The surface this nanobody covers is a mostly hydrophobic helix face, with charged side chains near one end and strands and loops alongside. It belongs to a DUF1795 domain-containing protein from Lachnospiraceae bacterium MD335.

Target sequence: MEVQAMENEWQRISCLGDQISLMLPFGWARPSDEVTEKKFPYHSKPQEIFADDSISRLMTFNMLEKQLQNQQVYPAIREIQKVIVHMYPESVREPARKIASGIGEAAYFSYITGGVKEDCGHIMFVVPVHEKMMLGSYHFPAAQLDGEREVFLEILQSMQIREAIEG

Starting nanobody: QVQLVESGGGLVRTGGSLRLSCAASGSLSNIVVTKWYRQAPGLQREWIATISSFGLTKYASSVEGRFTGSRENEETVYLYLNNLEPEDTAVYYCEVLDLDRDETYWGQGTQVTVSS

Folding the sequences together gives this model.
């Protein structure tokens, strides 16, 4: 019965101009313009941003023009890892993994960086969408990594291509 | 051969702003990291910011909150300098690491001078 939103109910939402849809935990939304401009000043704003109410968990999505096929997801995420190793050489990183998403193959890895008040947890991921690379990131408190990985995997598995003519 | 050109430096009063540019004159791979450094007279070169080809950024504590890096396109990165102080006076350099090609390029620098 889908009559009333509950804390354990997830909601389906459109993403990246209706190119995909996905399930998000209840209470997540696009941050206000003011919050977004503060976090991503100038031309640094991701194409799509979702966060929980306190902005402690934040997920971003960007469609890149780079081509990406299902068999290329693992090499692609390994290239992203090179950037992270160079930017955050002291980060604690987990191995990259391939996994099925709701719309095909995906690949991801997680890492932890130091923060001002607490360490930050991260998951970076790639998914082919219309044979182009969708690059995503998920930020959260490092202490929550195991639980947030499960949240991420559920979101990833919920993805659907939108506006496709006969899938 | 890729060459980097920094621009946008100049003289500005305390509290002012500048936008520095790091532009490549040739082809780069898709996997690059741009780093900004500065060097005041008599001091060692100091790392201040890193911008990835995917928009990730990292800043030295001395400039965090005041400086912001932004990638304009595959060949050009900006560094926005806000709330400048006399201690920010230095020659600013960009360095591009092309991680796919395992090559490093750097420019000749652009002078930033902040007056009281």

Every structure and binding outcome here is computed, not measured. Numbering runs sequentially along each chain, without an antibody scheme. Substitutions are always in the binder, and each round starts from the baseline, the best design so far.

Round 1 makes S52T and K58S in CDR2, where S52 rests against the target's M87 and K58 against its Y88. Adding the pair should make binding weaker. The variant cannot be placed reliably, so there are no contacts to show which substitution is responsible.

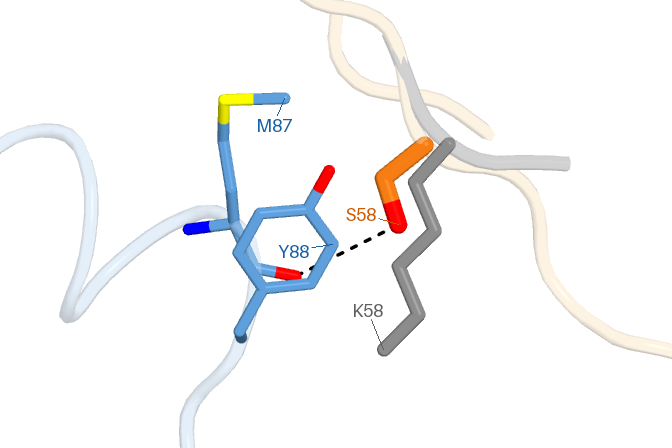
K58S near target M87 and Y88, with the old side chain gray, the new one orange and target residues blue. Here and below, any dashes link polar atoms that lie close in one sampled model; some don't hold up in repeat predictions, and the text doesn't count them.

Round 2 combines L56T in CDR2 with L97F in CDR3. The leucines touch target M87 and H86, respectively. After these substitutions, the binder is predicted to lose affinity. Both new residues keep those partners, but the binder shifts, perhaps to accommodate a smaller side chain in one loop and a larger one in the other.

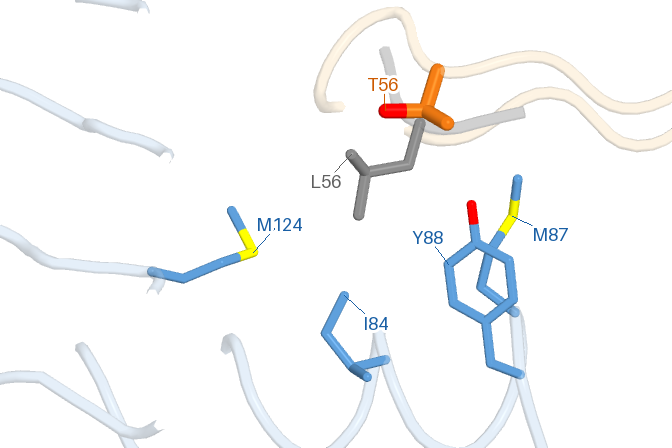
L56T among target I84, M87, Y88 and M124.

Round 3 tries F54N in CDR2, replacing a ring that lies against target I80, V83 and L135. This variant's modelled binding is far weaker than the baseline's. No dependable pose emerges, and a small polar amide is probably a poor match for that greasy patch.

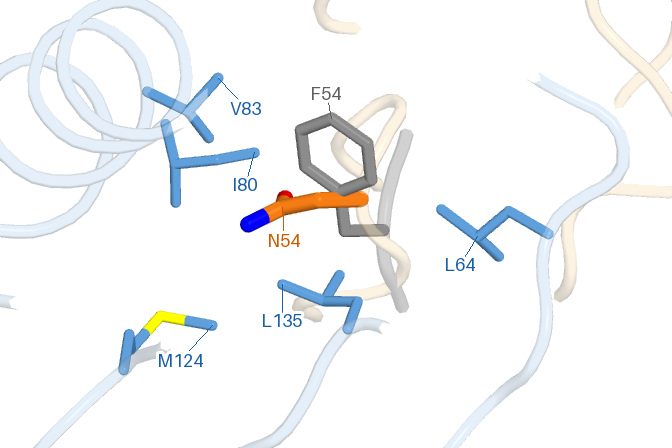
F54N with target L64, I80, V83, M124 and L135.

Round 4 swaps isomers with I31L in CDR1 and L97I in CDR3. I31 only grazes target E79 and V83, while L97 leans on target H86. The predicted effect on binding is positive, and both substitutions enter the baseline. L31 now settles against E79, while I97 eases away from H86. Leucine's different branching may improve the fit at 31, though neither change is tested alone.

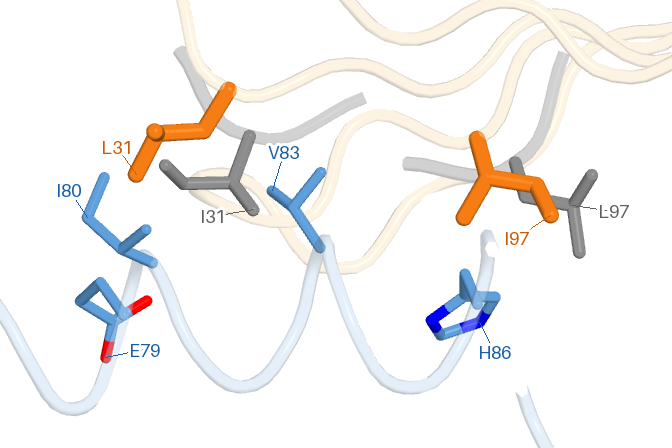
I31L and L97I beside target E79, I80, V83 and H86.

Round 5 pairs F54I with L56W. In the baseline, F54 meets target I80, V83, M124 and L135, and L56 meets target M87. In the prediction, the pair seems to diminish affinity sharply. The binder's placement becomes uncertain. Isoleucine may underfill the ring's space, tryptophan may crowd its surroundings, or both.

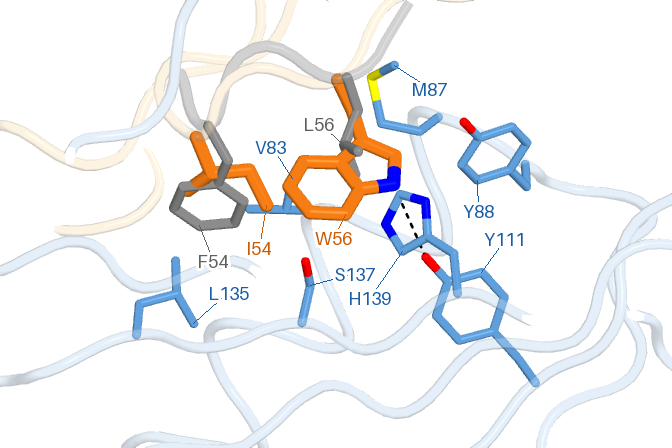
F54I and L56W with target residues including V83, M87, Y88 and L135.

Round 6 makes K35L in CDR1, where the lysine now just brushes target H86. This substitution should make binding much weaker. It yields no reliable pose, which so light a contact hardly explains. K35 does hydrogen-bond to H86 in the starting design, however, so its polar tip may matter.

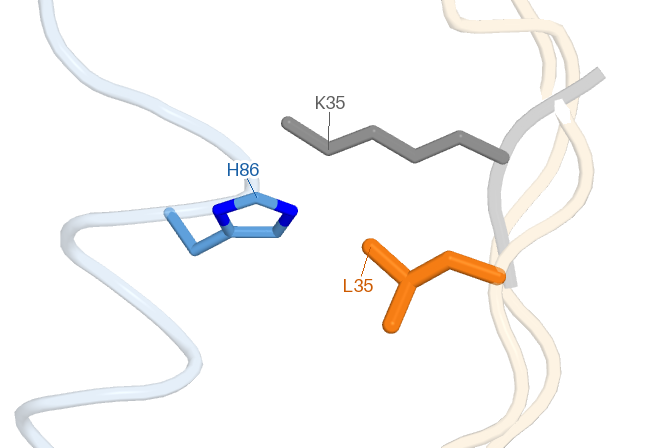
K35L next to target H86.

Round 7 brings K58R and D100K. K58 lies against target Y88, and D100 in CDR3 sits near target E79, another negative charge. After the change, the binder is expected to gain affinity, and both substitutions are kept. R58 touches target M87 as well as Y88 and hydrogen-bonds to the M87 backbone, while K100 forms a salt bridge with E79. Together, the new hydrogen bond and the switch from repulsion to attraction plausibly outweigh losses elsewhere, including contacts from binder T50 and S52 to M87.

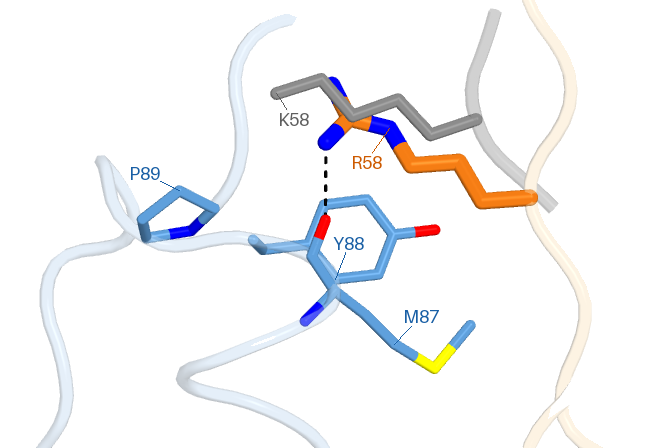
K58R beside target M87, Y88 and P89.

Round 8 tests S52A, at a serine that now skims target V83 and M87. The variant's computed binding is stronger than the baseline's, so A52 is carried forward. Alanine touches the same residues just as lightly, but binder F54 picks up target L64 and E79. Removing a hydroxyl beside a hydrophobic surface may help the loop settle.

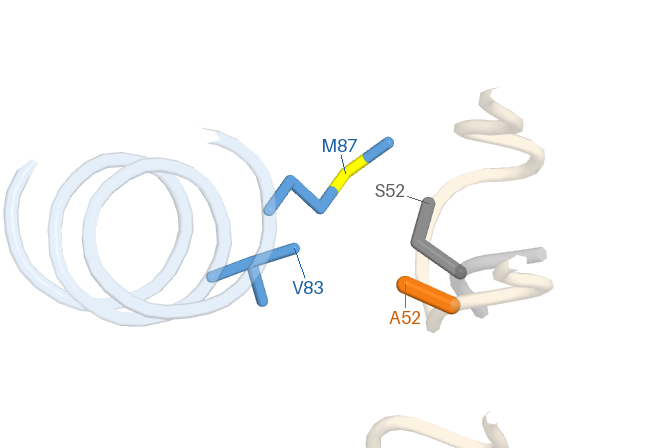
S52A near target V83 and M87.

Round 9 makes T57Q in CDR2, where the threonine has only glancing contact with target M87. The predicted effect is neutral, and the baseline keeps T57. Glutamine just reaches target H43 and M87, suggesting a position too peripheral to contribute much.

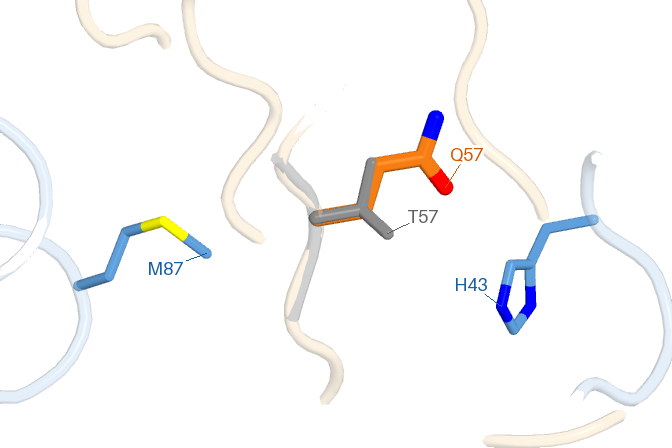
T57Q with target H43 and M87.

Round 10 combines L31K and R58K. L31 rests on target E79, while R58 holds target M87 and Y88. The pair seems to cut modelled affinity steeply. K31 forms a salt bridge with E79 but also approaches the target's positive K82. K58 keeps the backbone hydrogen bond without packing against M87, and binder K35 loses its hydrogen bond to the target's H86 backbone. These costs may exceed the value of the new bridge.

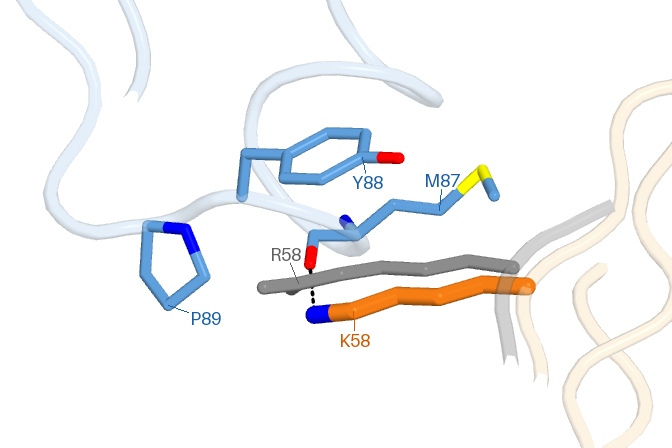
R58K alongside target M87, Y88 and P89.

Round 11 tries V33P and R58F. V33 in CDR1 sits against target V83 and H86, and R58 bonds to the target's M87 backbone. Adding these should make binding far weaker. No trustworthy pose results. Proline could distort the binder's backbone, and phenylalanine's side chain cannot donate a hydrogen bond, so either may contribute.

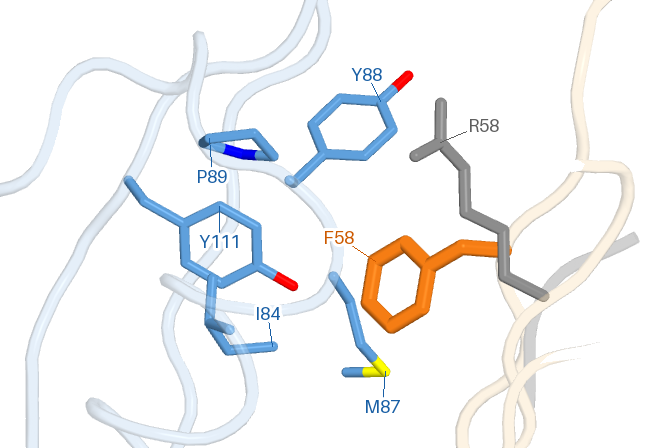
R58F among target I84, M87, Y88, P89 and Y111.

Round 12 introduces L56E and K100N. L56 contacts target M87 and M124, and K100 pairs with target E79. With both in place, the binder shows a large predicted loss in affinity. E56 keeps M87 and hydrogen-bonds to target Y88 but leaves M124, while N100 scarcely reaches E79. A hydrogen bond probably cannot repay both a lost salt bridge and a charge placed among hydrophobic residues.

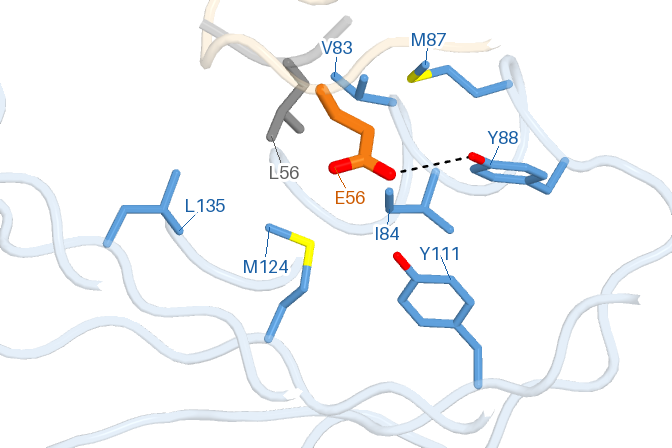
L56E with target residues including I84, M87, Y88 and M124.

Round 13 changes CDR3 with L99Y and K100L. L99 lies across target K82, V83 and H86, beside K100's salt bridge to target E79. This variant's predicted binding falls far below the baseline's. Its pose is unresolved, but leucine cannot form that bridge, and tyrosine may be too bulky against the helix.

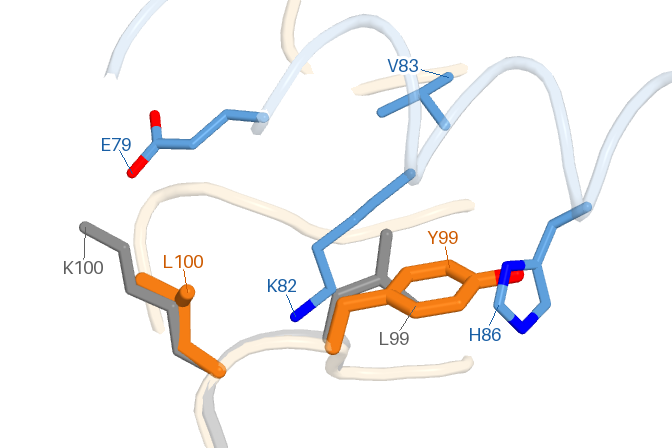
L99Y and K100L, laid onto the earlier design's pose, with target E79, K82, V83 and H86.

Round 14 makes K35R and F54Y. K35 hydrogen-bonds to the target's H86 backbone, and F54 nestles among target L64, K66, E79, I80, V83 and M133. The computed effect is neutral, so the baseline stands. R35 preserves the backbone bond, while Y54 keeps K66, I80 and M133 and hydrogen-bonds to E79. Each replacement retains its predecessor's main chemical feature, which likely explains the tolerance.

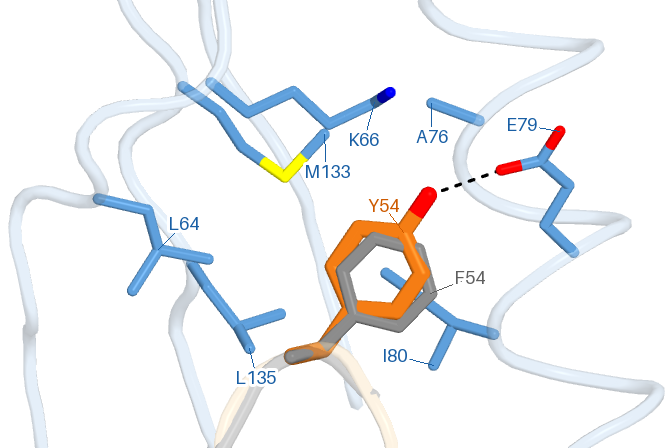
F54Y amid target residues including L64, K66, E79, I80 and M133.

Round 15 pairs L56F with R58K. L56 touches target M87 and M124, and R58 touches target M87 and Y88. The pair seems to diminish predicted affinity. F56 spreads farther, onto target I80, V83, I84 and L135, but K58 stops packing against M87. Binder V33 also loses target V83, and binder K35 loses its backbone bond. The larger ring may gain its contacts at the expense of others, although its effect cannot be separated from the lysine's.

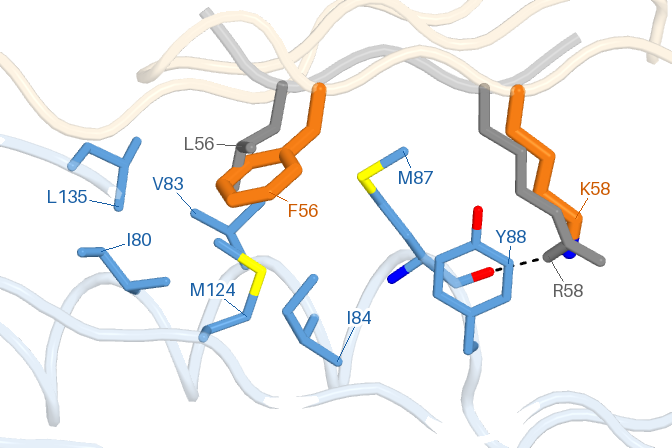
L56F and R58K with target I80, V83, I84, M87, Y88, M124 and L135.

Round 16 tests R58I alone, replacing the arginine that lies on target M87 and Y88 and bonds to the M87 backbone. This should make binding much weaker. Isoleucine still touches both residues but cannot make the hydrogen bond. Binder K35 loses its own backbone bond too, and binder F54 lets go of target L64 and K66. Hydrophobic contact alone appears insufficient at 58.

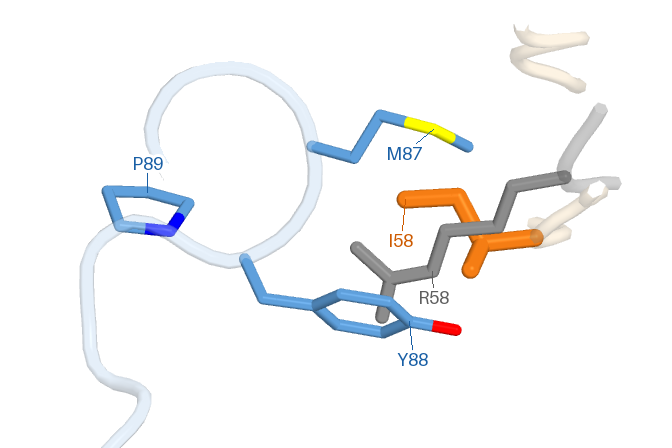
R58I beside target M87, Y88 and P89.

Round 17 applies R58K and K100D, restoring the starting residues where R58 grips target M87 and Y88 and K100 pairs with target E79. Afterward, the binder is expected to show a large loss in affinity. K58 retains only the backbone hydrogen bond. D100 finds a salt bridge with target K66 but again sits near E79, so repulsion and poorer packing probably outweigh the new pairing.

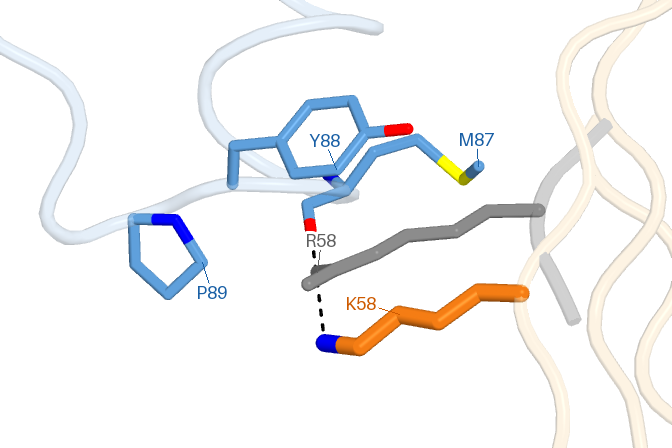
R58K near target M87, Y88 and P89.

The best design overall is the baseline from round 8, carrying I31L, S52A, K58R, L97I and D100K. It is predicted to bind far better than the starting nanobody, and its interface is modelled with confidence.

Final sequence: QVQLVESGGGLVRTGGSLRLSCAASGSLSNLVVTKWYRQAPGLQREWIATIASFGLTRYASSVEGRFTGSRENEETVYLYLNNLEPEDTAVYYCEVIDLKRDETYWGQGTQVTVSS

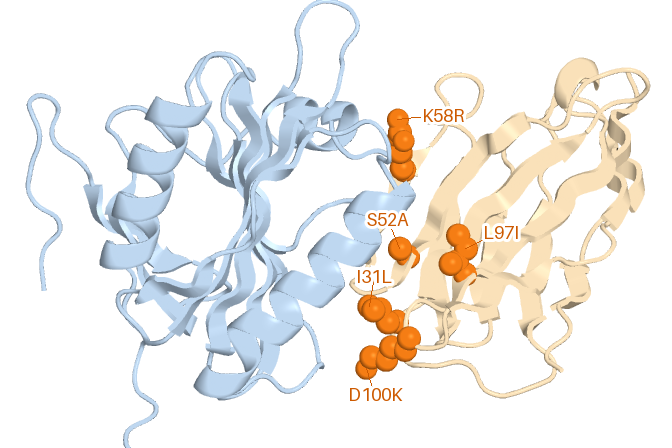
The whole final complex, with the target pale blue, the binder pale orange and side chains that differ from the start as orange spheres.

The predictions favor a binder with a hydrophobic center. Position 54 wants an aromatic ring for the patch around target I80, V83 and M133: phenylalanine serves, and tyrosine is tolerated alongside K35R. Leucine at 56 covers target M87 and M124, while binder L31, V33, I97 and L99 line the helix from target E79 to H86. Alanine is preferred to serine at 52.

Around that center, they favor long, positively charged side chains with specific partners: lysine or arginine at 35 for the target's H86 backbone, arginine at 58 for both the M87 backbone and the M87 and Y88 side chains, and lysine at 100 opposite E79. They argue against losing the ring at 54, putting purely hydrophobic residues at 35 or 58 and, on the evidence of paired substitutions, placing acids at 56 or 100. An added salt bridge or a broader contact is no assurance of better predicted binding when existing interactions are lost along the way.